Mutating a minibinder against an Rrf2 family regulator

The target is an Rrf2 family transcriptional regulator from Lactobacillales.

Target sequence: MQLTKAFEQSVCVMAMLTTQTKDIPLGSYSIHKHLGASATYIQKIVRKLVVSNLVLSVSGQRGGFMLARPAEEISYLDVVEAIEGPVDTFPNTSLIGKVLGNVTDDDKINKAEVGLHRAFKEADEKWRASLASVTIQDLVNESLDGQIFKTTNWNEYAPKNELLVKRLLKGGDKS

Starting binder sequence: NKLIRAMRRFQYYLEQNGADGPNADEVDDDDLLEYYVELVRDTDDDEYRELYGDDVAEAYREFREALREEQ

Backbone model:
């Protein structure tokens, strides 16, 4: 299983919102220009984040997008599930019932299905718990390599913002 | 002009339905137009109608028609 490019881009959007100057909404055009993704792609990402209550849409000429709550209260899991949907690694098919229905009774088939589903459900719960423990604020802090970050207005074009985007996309990559 | 007004109507209905936020005051209408032209080339009104309803889809169609008249 591999997370999509949409998830990577959505994490970058969340990091931009975290670093955006307080009380100045971030514009969708600014997101598009800094991330280099198509307008349609950015609109779909932001829509999913708004529907999931991770991002607020502010109306009006000075509107745009803001975090719906503090970045330390928004987990990687929140973003993954907003973009990719709930984690469910085992398909909800009745394949065991189809195979075993000719050779055993329904009660034994049902117990086998419950046992298999439980194993994968427990694995999914551990995976969710791990991602729930890491926040967007943690990402931003790691990407800045411990430096105190002054916020920036992403709605303004500046060369320093291009460098900051590279760091956020790379997750604070060090050679 | 007519194309800019159609773009702003489309933007308005997107905002009212939580589908987009307006841009900052610093972006002129021509740069913003380029952004929304790209958007309408890659989507269609059926998608907007399904997600956001008839008003957004109609604003999409009006903007797209205004764009065709300018070309």
């Amino acid at each position: 299983m591999q997370l999509t490019k949409a998830f990577e881009q959505s994490v970058c959007v969340m990091a931009m919102l975290t670093t955006q100057t307080k009380d100045i909404p971030l514009g969708s055009y600014s997101i598009h220009k800094h991330l280099g993704a198509s307008a349609t792609y950015i609109q779909k990402i932001v829509r999913k984040l708004v529907v999931s209550n991770l991002v607020l849409s502010v109306s009006g000429q000075r509107g745009g997008f803001m975090l719906a709550r503090p970045a330390e209260e928004i987990s990687y899991l929140d973003v993954v599930e907003a973009i990719e949907g709930p984690v469910d690694t085992f398909p909800n098919t009745s394949l065991i019932g189809k195979v075993l229905g000719n050779v055993t009774d329904d009660d034994k088939i049902n117990k086998a299905e419950v046992g298999l589903h439980r194993a994968f459900k427990e694995a999914d719960e551990k995976w969710r718990a791990s991602l729930a423990s890491v926040t967007i604020q943690d990402l931003v802090n790691e990407s800045l390599d411990g430096q105190i970050f002054k916020t920036t207005n992403w709605n303004e074009y500046a060369p320093k913002n291009e460098l900051l985007v590279k760091r956020l996309l790379k997750g604070g990559d060090k050679s | 002009n007519k194309l800019i007004r159609a773009m702003r109507r489309f933007q308005y209905y997107l905002e009212q339905n939580g589908a987009d936020g307006p841009n900052a005051d610093e972006v002129d209408d021509d740069d913003l137009l380029e952004y929304y032209v790209e958007l309408v080339r890659d989507t269609d009104d059926d998608e907007y109608r399904e997600l956001y309803g008839d008003d957004v889809a109609e604003a999409y169609r009006e903007f797209r028609e205004a764009l065709r008249e300018e070309q």

Every structure and outcome here is a computer prediction, with no experimental confirmation.

In the variant with D to E at position 20 and E to N at position 47, predicted recognition of the target is poorer. The mutations lengthen an acidic loop residue and remove a charge from helix 3. Neither design settles into a reliable binding position, so contacts cannot explain the difference. The starting binder remains the current lead.

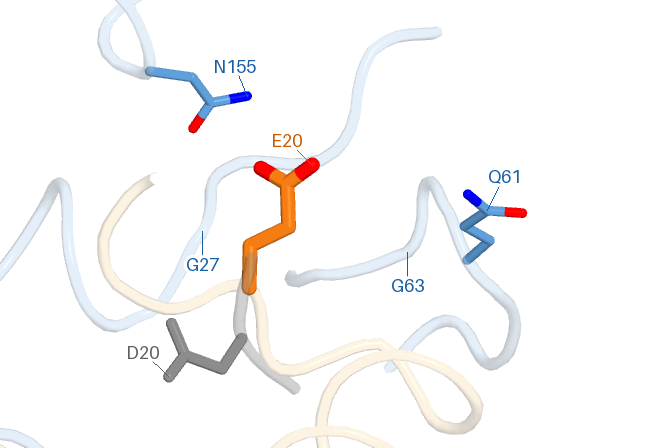
D to E at position 20, with the old binder overlaid on the new pose: old side chain gray, new one orange, and target G27, Q61, G63 and N155 blue. The close-ups each come from a single predicted structure, whose polar contacts are dashed; the text follows the consensus of the predictions, so the two can differ.

Judged against the current lead, the variant with E to D at position 38 and L to W at position 51 has a firmer predicted hold. A defined interface appears. In helix 2, binder D38 rests against target S38 and A39 and hydrogen-bonds to the A39 backbone. In helix 3, binder W51 lies against target Q43 and K44, with a backbone hydrogen bond to R47. Either mutation could be responsible, and both carry forward.

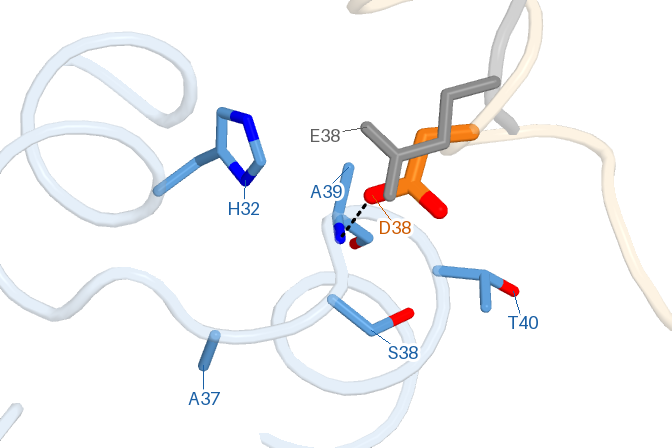
E to D at position 38, with target H32, A37, S38, A39 and T40.

Following L to N at position 39 and E to D at position 50, computed affinity decreases sharply. Binder L39 in helix 2 had nestled against target A39 and Q43, while E50 in helix 3 only grazed target R47. The binder's placement becomes uncertain, perhaps through loss of the leucine's nonpolar surface, and the pair is dropped.

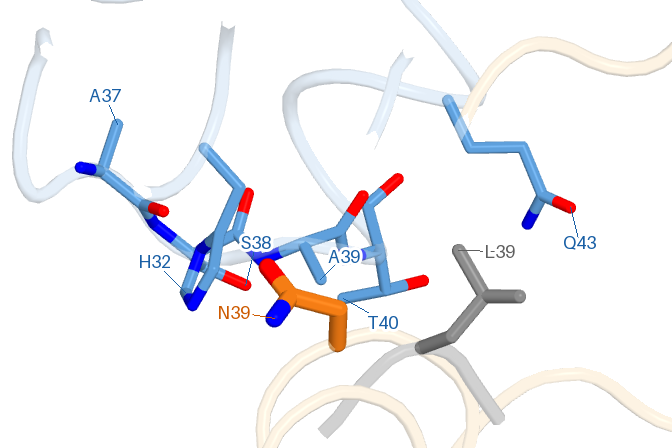
L to N at position 39, overlaid on the earlier pose, near target A39, T40 and Q43.

E to K at position 15, when placed in the current lead, leaves predicted binding about where it was. This helix 1 residue loses some packing against target G60 but keeps their backbone-to-backbone hydrogen bond, which may be why reversing the charge matters little. The lead keeps E15.

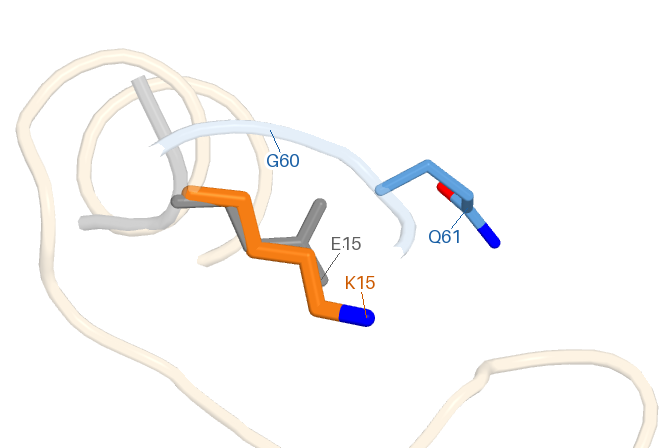
E to K at position 15, with target G60 and Q61.

Y to N at position 35 with E to D at position 47 is expected to weaken binding greatly. In helix 2, binder Y35 had hydrogen-bonded to target S28 and leaned on Y29, H32 and A39, while binder E47 formed a salt bridge with target K44. The shorter replacements may not reach these partners. The variant has no dependable pose and is set aside.

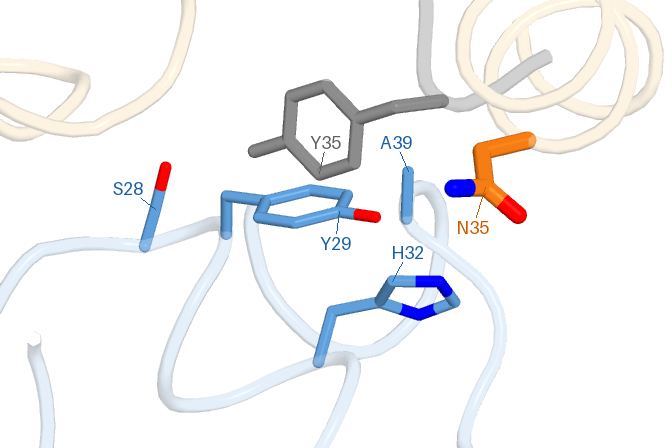
Y to N at position 35, with target S28, Y29, H32 and A39.

According to the structural model, D to N at position 38 greatly decreases binding. Asparagine is nearly the same size but uncharged, and the binder no longer docks convincingly. Binder D38, which stays, bonds to the target backbone at A39, where a helix begins. Helix starts favor nearby negative charge, a plausible reason to need an acid here.

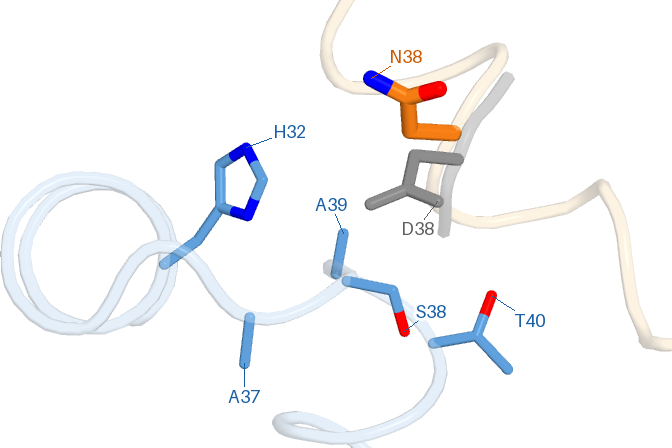
D to N at position 38, near target S38, A39 and T40.

With D to E at position 42 and T to Q at position 43, modelled recognition of the target is far poorer. In this binder loop, D42 had a backbone hydrogen bond with target K44, and binder T43 brushed target T40, Q43 and K44. Longer side chains may fit badly, but the new pose is too uncertain to tell. Neither is kept.

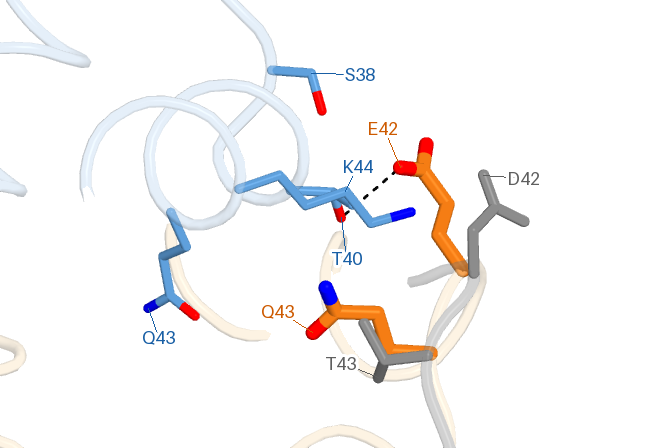
D to E at position 42 and T to Q at position 43, with target S38, T40, Q43 and K44.

The variant with D to E at position 38 and W to M at position 51 has a much looser predicted hold than the current lead. No reliable pose remains, and it is discarded. Methionine lacks the broad ring that tryptophan offers target Q43 and K44, though the simultaneous change at binder position 38 leaves the cause open.

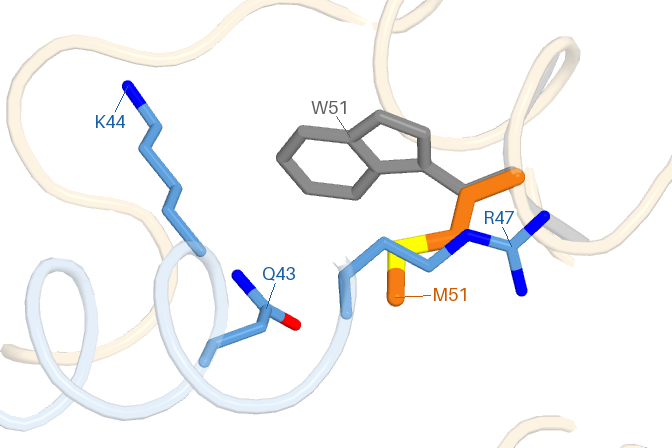
W to M at position 51, overlaid on the earlier pose, with target Q43, K44 and R47.

After D to I at position 20, predicted affinity increases. The loop residue gives up a hydrogen bond to target S28 for light contact with S28, G64 and F65. Such glancing contacts explain little, but isoleucine may spare the cost of pulling a charge partly out of water. I20 joins the lead.

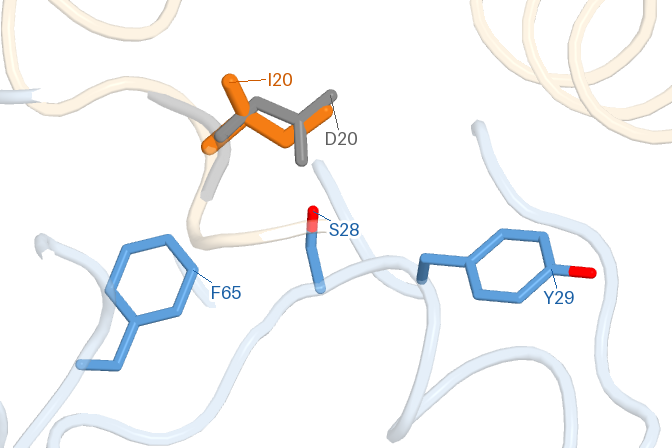
D to I at position 20, with target S28, Y29 and F65.

Placing E to L at position 15 and R to S at position 41 in the current lead shifts computed binding favorably. Binder L15 preserves the backbone bond to target G60, while S41 in helix 2 only skims target T40, where arginine had a backbone hydrogen bond. Next door, binder D42 gains contact with target T40 and a salt bridge to K44, so the benefit may be indirect. Both mutations are kept.

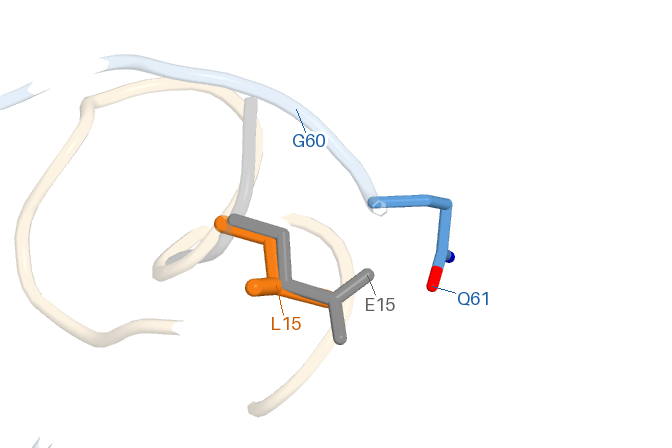
E to L at position 15, with target G60 and Q61.

N to R at position 17 with D to F at position 31 is expected to weaken binding substantially. Position 17 in helix 1 still just grazes target S59, while binder F31 in helix 2 now presses against target Y29, H32 and K33. Other contacts form with target S28 and Y29, but binder Q16 and G18 lose backbone hydrogen bonds to target S59, and binder Y35 loses its bond to target S28. The gains apparently fail to repay the losses, and the lead stands.

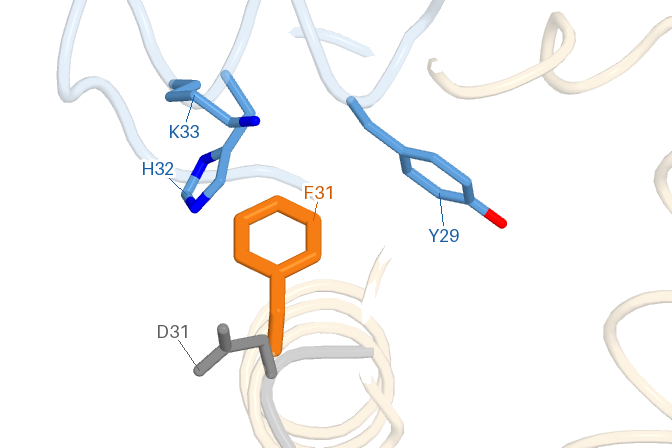
D to F at position 31, with target Y29, H32 and K33.

In the model, Q to E at position 16 with P to G at position 22 increases binding. Binder E16 in helix 1 retains the backbone hydrogen bond to target S59. In the loop, proline had simply rested on target G63, whereas glycine forms a backbone-to-backbone hydrogen bond with it. Glycine's flexibility and free backbone NH could allow this, although neither mutation is tested alone. Both enter the lead.

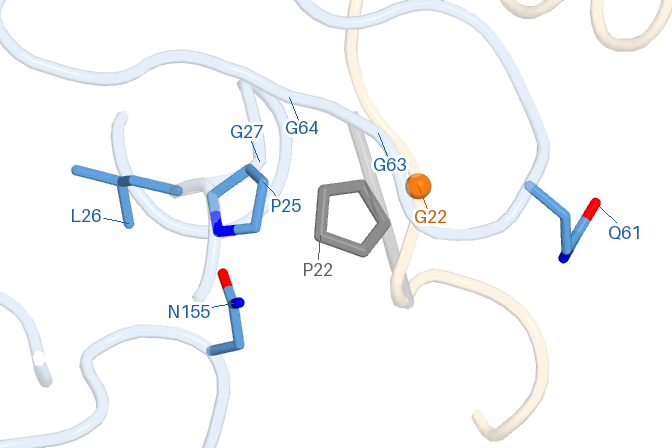
P to G at position 22, near target G27, Q61, G63, G64 and N155.

In the variant with L to N at position 39 and T to Y at position 43, predicted recognition is much poorer. Binder N39 hydrogen-bonds to target S38 but abandons leucine's contacts with A39, T40 and Q43. Binder Y43 adds contacts with target T40 and K44, yet binder Y35 and D38 lose their hydrogen bonds to the target. The variant is dropped. Both pairs containing N39 fare badly, which suggests a need for leucine without isolating it.

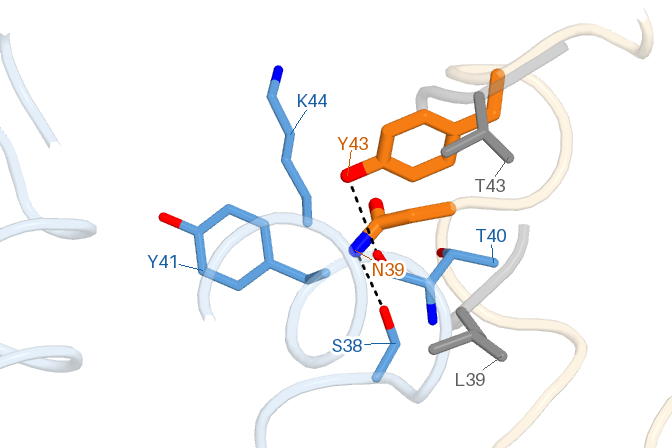
L to N at position 39 and T to Y at position 43, with the old binder overlaid on the new pose, beside target S38, T40, Y41 and K44.

Compared with the current lead, the variant with L to I at position 15 has a modelled hold that is neither clearly firmer nor looser. Both residues touch target G60 and Q61 and make the same backbone bond to G60, again suggesting that the main chain matters most here. L15 stays.

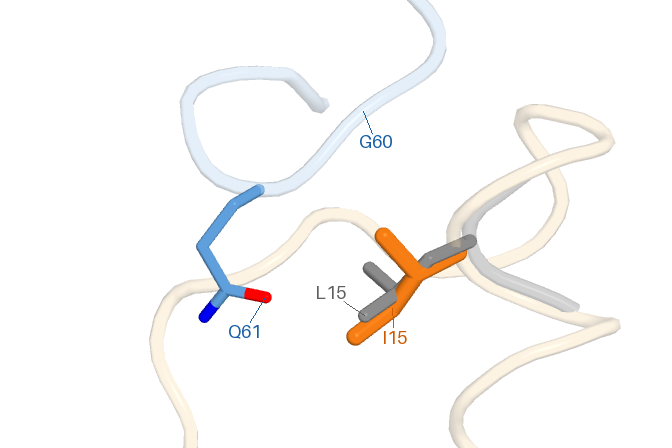
L to I at position 15, with target G60 and Q61.

Following N to D at position 23 and D to E at position 38, computed affinity is roughly maintained. Binder D23 keeps the loop's contact with target N155 and adds G27, Y29 and S30, hydrogen-bonding to the latter pair, without a net benefit. Binder E38 reproduces the aspartate's contacts with target S38 and A39, consistent with either acid serving there. The lead is unchanged.

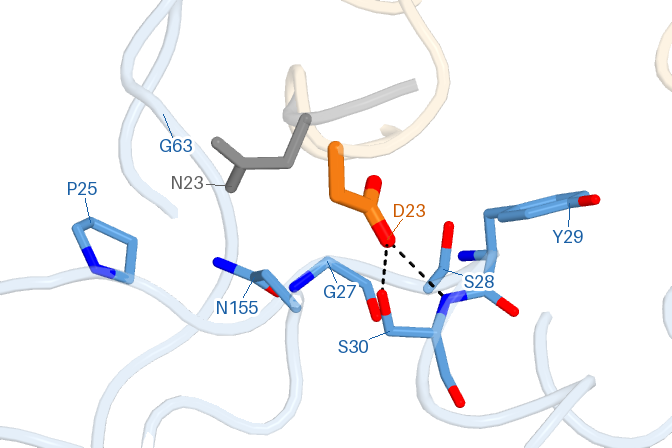
N to D at position 23, near target G27, Y29, S30 and N155.

S to P at position 41, introduced into the current lead, shifts predicted binding very unfavorably. Serine hardly reached target T40 and proline makes no lasting contact, but proline can distort a helix. Contacts along binder helix 2 do rearrange: Y35 loses its hydrogen bond to target S28, and D38 trades packing against target S38 for new hydrogen bonds. Serine is retained.

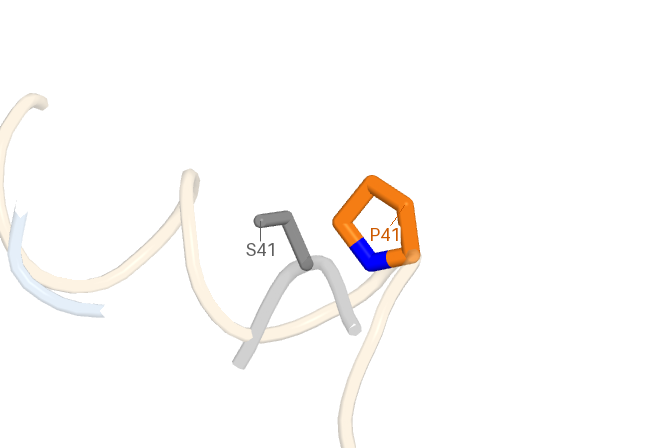
S to P at position 41, with the old binder overlaid on the new pose and no target residue close enough to draw.

Y to H at position 35 is expected to weaken binding. The smaller ring still meets target Y29 and H32 but loses contact with A39 and S28, including the S28 hydrogen bond. Tyrosine's reach and hydroxyl probably both suit this site, and Y35 remains.

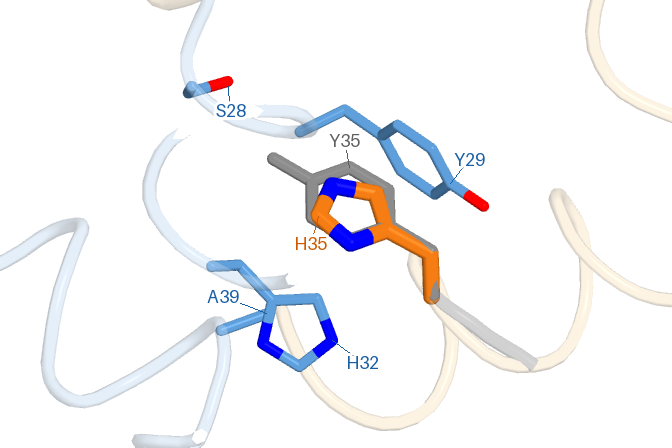
Y to H at position 35, with target S28, Y29, H32 and A39.

The best design overall carries L15, E16, I20, G22, D38, S41 and W51. It has a confidently modelled interface and is predicted to bind far better than the start.

Final binder sequence: NKLIRAMRRFQYYLLENGAIGGNADEVDDDDLLEYYVDLVSDTDDDEYREWYGDDVAEAYREFREALREEQ

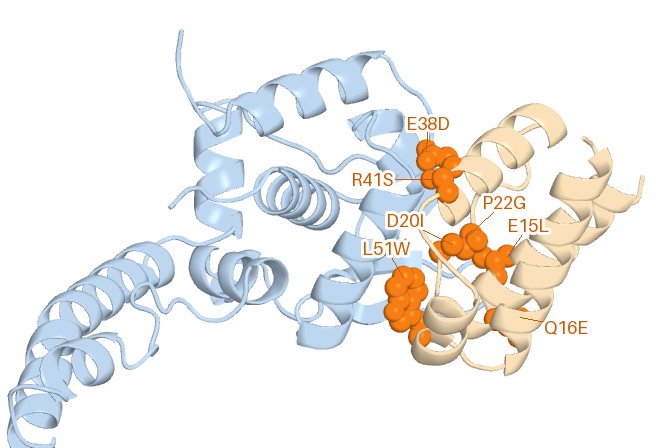
The final complex, with the target pale blue, the binder pale orange and side chains that differ from the start as orange spheres.

The predictions favor a binder whose helix 2 offers tyrosine at 35 to target S28, Y29 and H32, an acid at 38 to the helix starting at target A39, and probably a nonpolar leucine at 39. Around target Q43, K44 and R47, the best design uses aromatic Y48 and W51, plus D42 for a salt bridge to K44, though their individual contributions are untested.

Along target S57 to G63, the models favor backbone hydrogen bonds from binder positions 15, 16, 18 and 22. Position 15 tolerates varied side chains, 20 prefers isoleucine to aspartate, and glycine appears to suit 22. They argue against neutralizing position 38, shrinking the ring at 35 or putting proline at 41, and against gaining new contacts at the expense of the hydrogen bond between binder Y35 and target S28.